# Fitting a Minibinder to the Loops of a DUF1499 Protein

How does a small protein grip a surface made largely of loops? This site, on a DUF1499 domain-containing protein from Balneolaceae, mixes exposed backbone groups that need hydrogen-bond partners with greasy side chains and a charged helical edge. A binder that displaces water here has to accommodate each kind of chemistry.

Target sequence: MAQNIPNNPLPPCPVTPNCVRTSRNFDVGMDKLFGALSQIFEKEAHSYEVLDPKRIEIHAIYRIPVFGFKDDVDVILEEADGQTTIFIRSASRLGAYDLGVNKRRVNRIFRKLGSRI

Starting minibinder, 94 residues: SKLEKLIKKLLESLIPEAFSKYSEKEKEEVIKRAAENGMLIFAITSPSQEDSVVKKTEKVAKELGAKNVKVSFNYDKMEDVIYVLIDLKKAFNN

Predicted complex (target, then binder):
Amino acid sequence: MAQNIPNNPLPPCPVTPNCVRTSRNFDVGMDKLFGALSQIFEKEAHSYEVLDPKRIEIHAIYRIPVFGFKDDVDVILEEADGQTTIFIRSASRLGAYDLGVNKRRVNRIFRKLGSRI
Amino acid sequence: SKLEKLIKKLLESLIPEAFSKYSEKEKEEVIKRAAENGMLIFAITSPSQEDSVVKKTEKVAKELGAKNVKVSFNYDKMEDVIYVLIDLKKAFNN
């Protein structure tokens, strides 16, 4: 149950159970965290797009092979006091139960970010 | 509808622990989406579960008079899960 995540600017998860919305702080500047995130998306995502010129809002698409179903990963980065918070939302467009795929994806992204910065 | 009843029974049989934790709104939305798409999709962790999924699906389909219910599996290497797709488009005639 996602509650009391103060200041997360991403939309709430829909009624369906296949959505994760959370955040994590990293003790690095925005450029370094964005660089690490871009490397992860280049390897794992089907595609990703930076939605504003300051690279603080990113949309990635992950695709289930063969079936072609899409999961959306939306990110906002926010830097303060030399630290950067990643706000992330990972949600499946279809499906009844993802067996924690969206949660594991977010946790994997956080883990890989930690190892790359 | 008959299709929504089938979908509910399938969810209760195939992913009972997860489905039981959904709110009533979540249950209704999941059933509605599956009925609209004519398919039910979820993930399992191991190929050893595939036979159980097939057997339980066949049992529920028989109990509710559904025919031509097809189960497919697709391994996602990155997420390390097997996606299950149950095709329901012809469940109640043709």

All structures and binding effects described here are computed, and none is a laboratory measurement. Each design is made from, and compared with, the best so far, called the template. Mutations are always in the binder.

## The target's hydrophobic patch and its charged border

Tyr22 to Leu, Asn74 to Ala and Met78 to Glu are together predicted to be neutral, so the template stays. In a binder loop, Leu22 still meets target Pro17 but cannot make tyrosine's hydrogen bond to the target's Ala96 backbone. Ala74, in the second strand, stays against target Val66 and Phe67. Loop residue 78 leaves target Glu44 and Tyr62, and binder Glu79 loses its salt bridge to target Arg105. The contacts do not explain why these losses are tolerated.

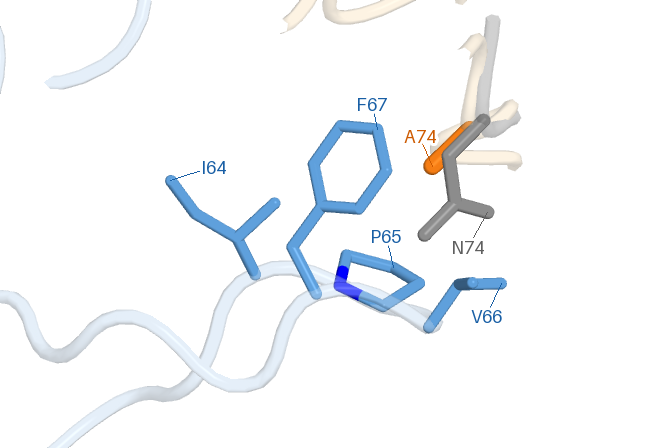
Asn74 to Ala beside target Val66 and Phe67, with the old side chain gray, the new one orange and target residues blue. Only one of the repeated predictions is pictured each time, with dashes for its possible hydrogen bonds; only those that persist from model to model count as bonds in the text.

Tyr83 to Trp, in the third strand, is predicted to bind better and becomes the template. Tyrosine lies against target Ile64 and Phe67, while tryptophan keeps both and also reaches Asp98 and Val101. The larger ring probably fills the space between these stretches of the target more completely.

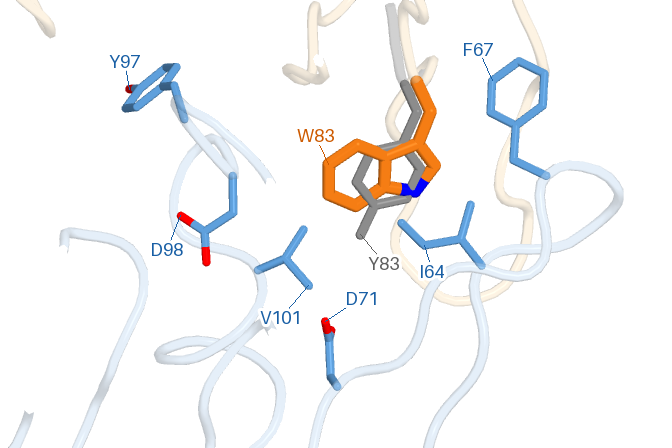
Tyr83 to Trp among target Ile64, Phe67, Asp98 and Val101.

Met78 to Glu, now alone, comes out behind in the prediction and is dropped. Methionine rests on target Glu44 and Tyr62, whereas glutamate puts a negative charge near Glu44, and the bridge from binder Glu79 to target Arg105 breaks again. Repulsion may contribute, although the earlier neutral combination suggests that the cost depends on context.

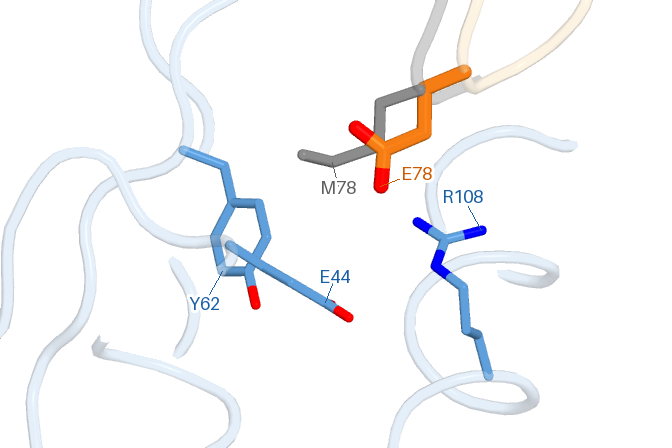
Met78 to Glu near target Glu44, Tyr62 and Arg108.

## The binder's third helix and first strand

Glu26 to Gln, Arg33 to Gln and Ile41 to Leu are jointly predicted to be strongly beneficial, and all enter the template. In the third helix, Gln26 adds a hydrogen bond to the backbone of target Val15. Gln33 keeps arginine's bond to the target's Arg93 backbone, adds one to Gly95 and touches Leu94. In the first strand, Leu41 retains target Phe69, Leu94 and a backbone bond with Ala96 while gaining Gly95. Binder Met39 also reaches target Leu94. Neutral amides suit exposed backbone because they both donate and accept hydrogen bonds, but no single mutation can be given the credit.

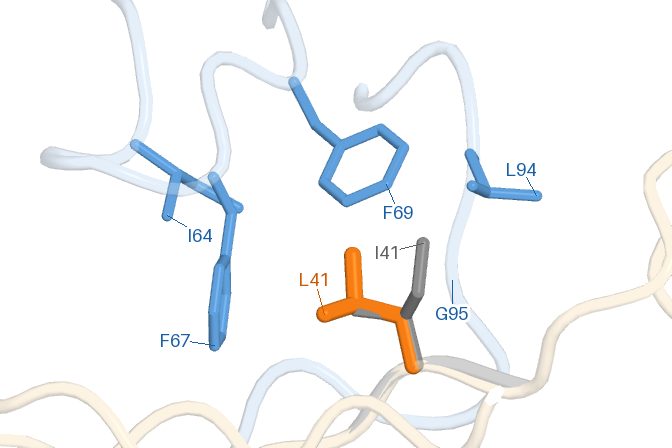
Ile41 to Leu with target Phe69, Leu94 and Gly95.

Val30 to Ile, in the third helix, leaves the prediction level and is not kept. Both side chains sit on target Pro17 and Ala96, and the extra carbon finds no new partner.

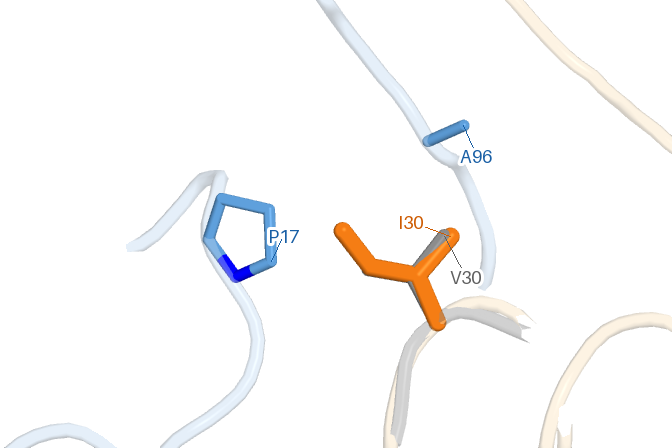
Val30 to Ile beside target Pro17 and Ala96.

## The binder's loops

Met78 to His is predicted to be deleterious, so methionine stays. In this template it touches target Glu44, Tyr62 and Arg108, whereas histidine settles against nothing on the target. Binder Gln26 loses its bond to target Val15, and binder Glu79 its bridge to target Arg105. A flexible, nonpolar chain may follow this surface better than a rigid, polar ring.

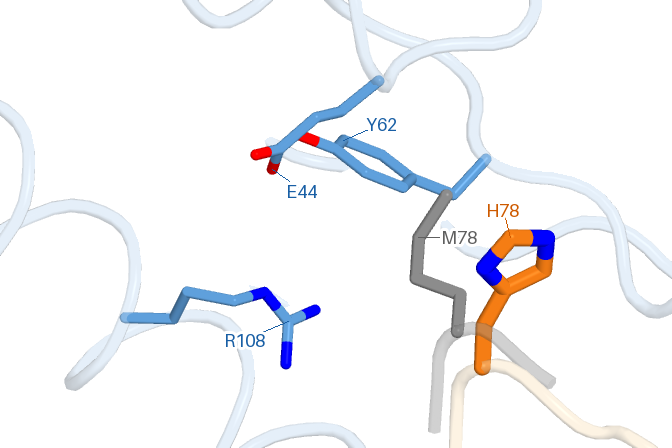
Met78 to His near target Glu44, Tyr62 and Arg108.

Thr45 to Gly comes out ahead in the prediction and is carried forward. Threonine leans on target Leu99, which glycine only grazes, and binder Ala43 loses that contact too. Reduced contact does not explain a gain, though glycine might relieve crowding or let the loop bend more easily.

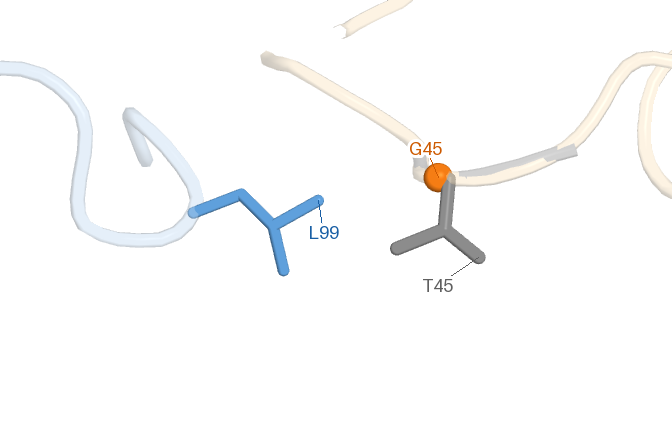
Thr45 to Gly beside target Leu99.

## Across the binder's helices and sheet

Ala18 to Glu, Glu29 to Met and Phe73 to Asp give a design that is predicted to bind worse and is set aside. Residue 18, in the second helix, stays on target Tyr97. Residue 29, in the third, adds target Val15 to its contact with Thr16, and residue 73 remains at the fringe of target Phe67. The interface shows no obvious loss. Aspartate is a poor strand former and may unsettle the second strand, but its effect is not isolated.

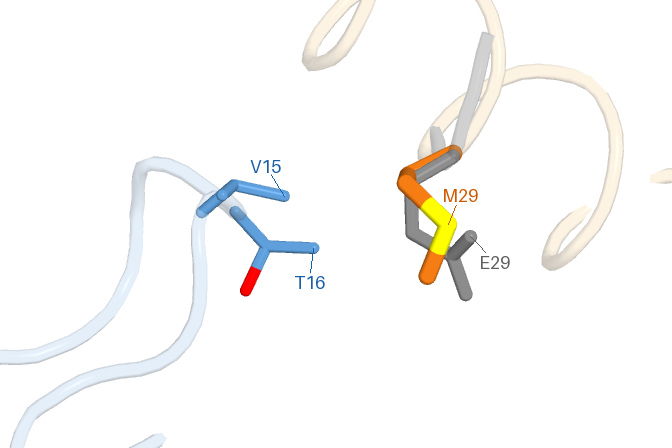
Glu29 to Met with target Val15 and Thr16.

Val30 to Trp, Gln33 to Tyr and Trp83 to Val fall far behind in the prediction and are discarded. No reliable bound arrangement emerges, so the new contacts are unknown. Plausibly, bulky rings crowd the places where Val30 and Gln33 meet the target's loops, while valine is too short to span target Ile64 and Val101.

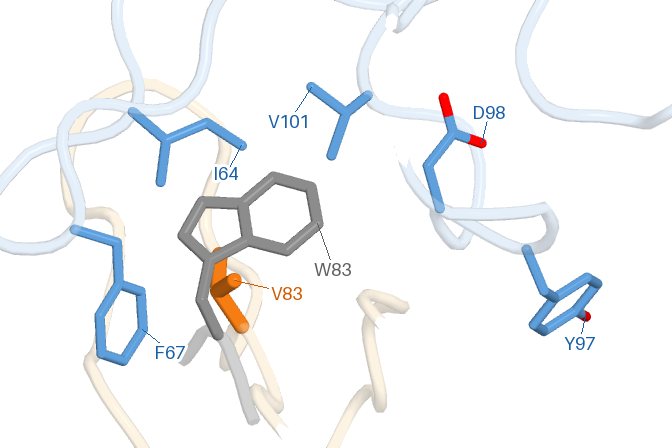
Trp83 to Val with target Ile64, Phe67, Asp98 and Val101.

Ala18 to Lys, Tyr22 to Leu and Ser72 to Ile are predicted to be strongly deleterious, and the template stands. Residue 18 moves from target Tyr97 to Leu99. Leu22 keeps target Pro17 and gains Tyr97 but gives up the Ala96 hydrogen bond, while Ile72, in the second strand, meets target Phe67 as serine does. Binder Gln33 also loses its bond to target Gly95. The pattern suggests a shifted fit, with no single cause identifiable.

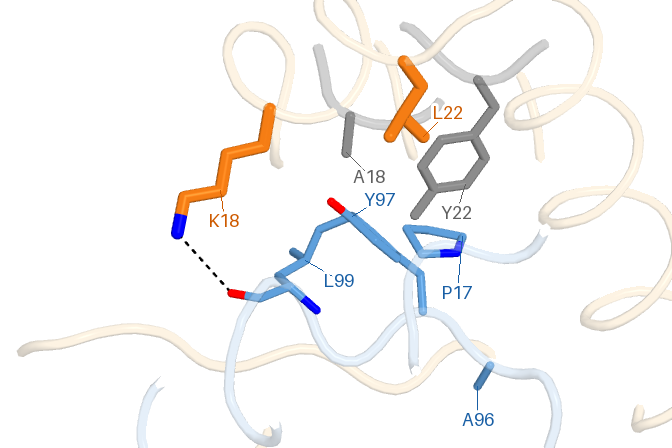
Tyr22 to Leu and Ala18 to Lys among target Pro17, Ala96, Tyr97 and Leu99.

With Phe42 to Arg, in the first strand, the design is predicted to bind far worse and is dropped. Either residue touches target Tyr97, but binder Gln33 now loses the target's Arg93 backbone and Leu94. A charge in this probably sheltered position may disturb how the strand and helix sit together.

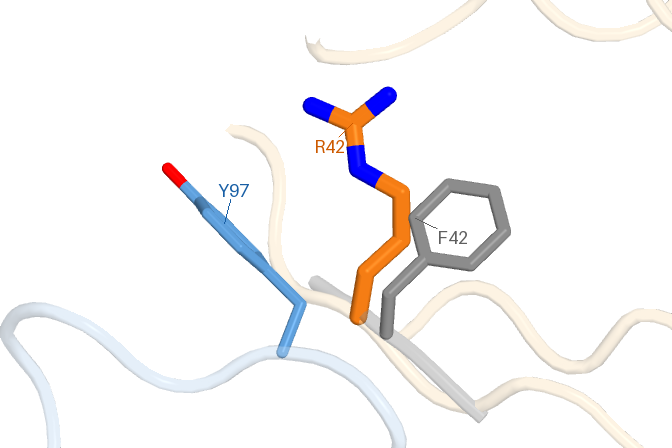
Phe42 to Arg beside target Tyr97.

## The binder's amide side chains

Gln26 to Val is predicted to be neutral, and glutamine remains. Valine gives up the hydrogen bond to target Val15 but still touches that residue and adds Pro17. Nonpolar contact may compensate, or the bond may matter little.

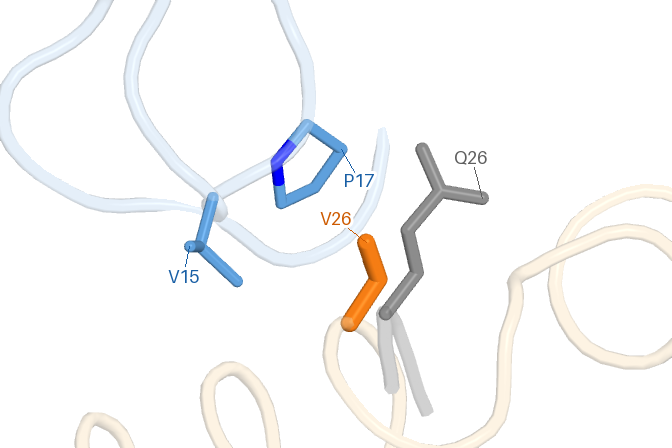
Gln26 to Val with target Val15 and Pro17.

Gln33 to Ser, Asn74 to Ala and Met78 to Ile come out behind in the prediction and are not adopted. The short serine loses the bonds to the target's Arg93 and Gly95 backbone and only brushes Leu94. Ile78 keeps target Glu44 but loses Tyr62, while Ala74 keeps asparagine's partners. Positions 33 and 78 are therefore the likelier sources of the cost.

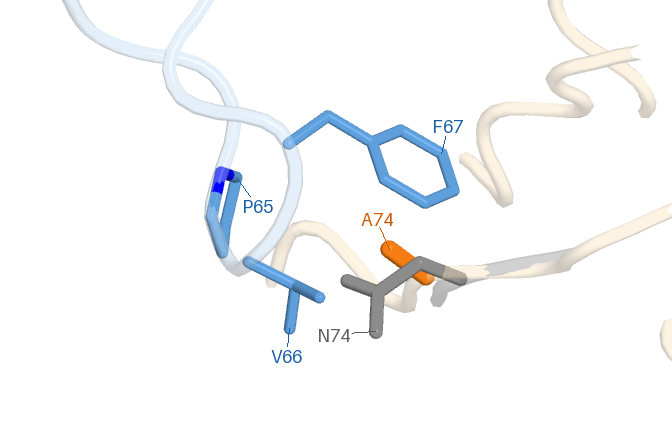
Asn74 to Ala near target Pro65, Val66 and Phe67.

Asn74 to Ala alone makes no appreciable difference to the prediction, so the template is unchanged. Both residues lie against target Val66 and Phe67. The amide seems dispensable, which supports tracing the preceding loss to position 33, position 78 or both.

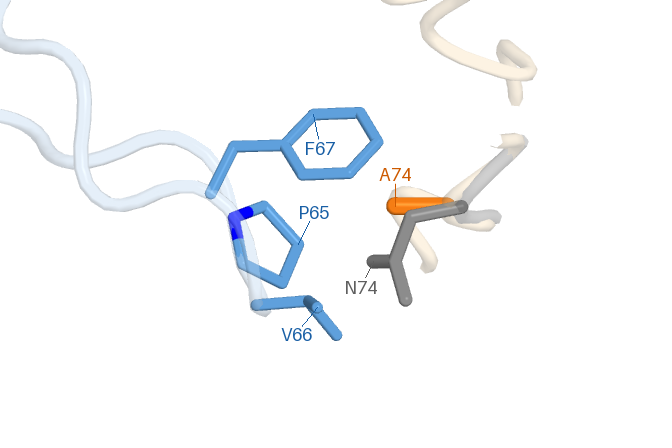
Asn74 to Ala with target Pro65, Val66 and Phe67.

## The strand alongside target Tyr97

Phe42 to Val is predicted to bind about as well as the template and is not retained. Contact with target Tyr97 persists. Set beside the arginine result, this suggests that nonpolar character matters more here than an aromatic ring.

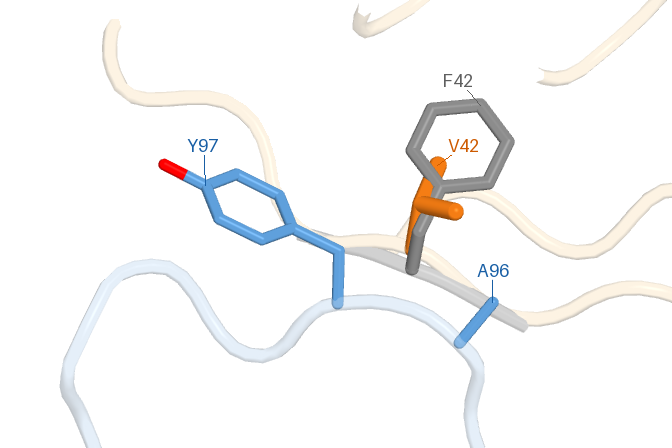
Phe42 to Val beside target Ala96 and Tyr97.

Ala43 to Ile is predicted to be highly deleterious and is rejected. Alanine pairs its backbone with target Tyr97 and touches Asp98, whereas isoleucine meets target Leu99 and Val101 instead. The backbone bond between binder Leu41 and target Ala96 also goes, as does the hold of binder Gln33 on target Arg93 and Leu94. The branched side chain probably wedges the paired backbones apart.

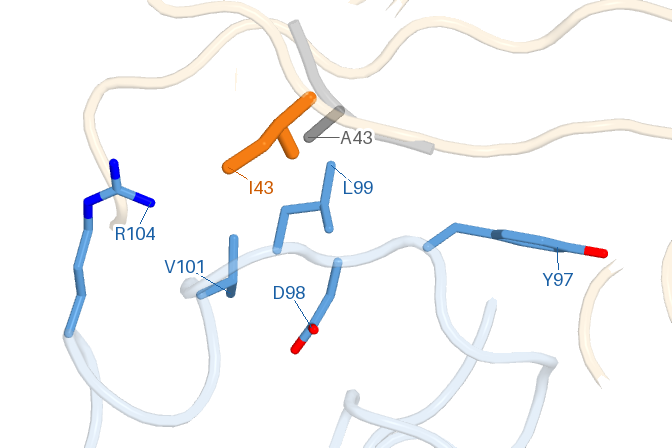
Ala43 to Ile among target Tyr97, Asp98, Leu99 and Val101.

## The whole interface

The best design carries Glu26 to Gln, Arg33 to Gln, Ile41 to Leu, Thr45 to Gly and Tyr83 to Trp. It is predicted to bind far better than the start, with a confidently modelled interface.

Its sequence: SKLEKLIKKLLESLIPEAFSKYSEKQKEEVIKQAAENGMLLFAIGSPSQEDSVVKKTEKVAKELGAKNVKVSFNYDKMEDVIWVLIDLKKAFNN

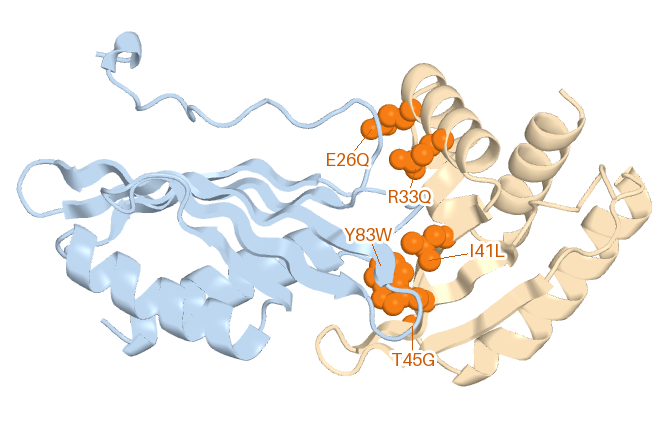
The final complex, with the target pale blue, the binder pale orange and side chains that differ from the start as orange spheres.

The predictions favor a binder whose positions 41 and 43 pair closely with the backbone of target Ala96 and Tyr97, with a small alanine at 43, a nonpolar residue at 42 and glycine at 45. They favor tryptophan at 83, spanning target Ile64, Phe67 and Val101, and methionine at 78, beside the salt bridges from binder Glu79 to target Arg105 and Arg108. Gln26, Gln33 and Leu41 are favored as a group, with Gln33 bonding to the target's exposed loop backbone.

Modest nonpolar replacements are tolerated at binder positions 26, 30 and 74. The changes to avoid, by these predictions, are branched bulk at 43, arginine at 42, glutamate or histidine at 78, and combinations that loosen the hydrogen bonds to the target's backbone from Arg93 to Tyr97.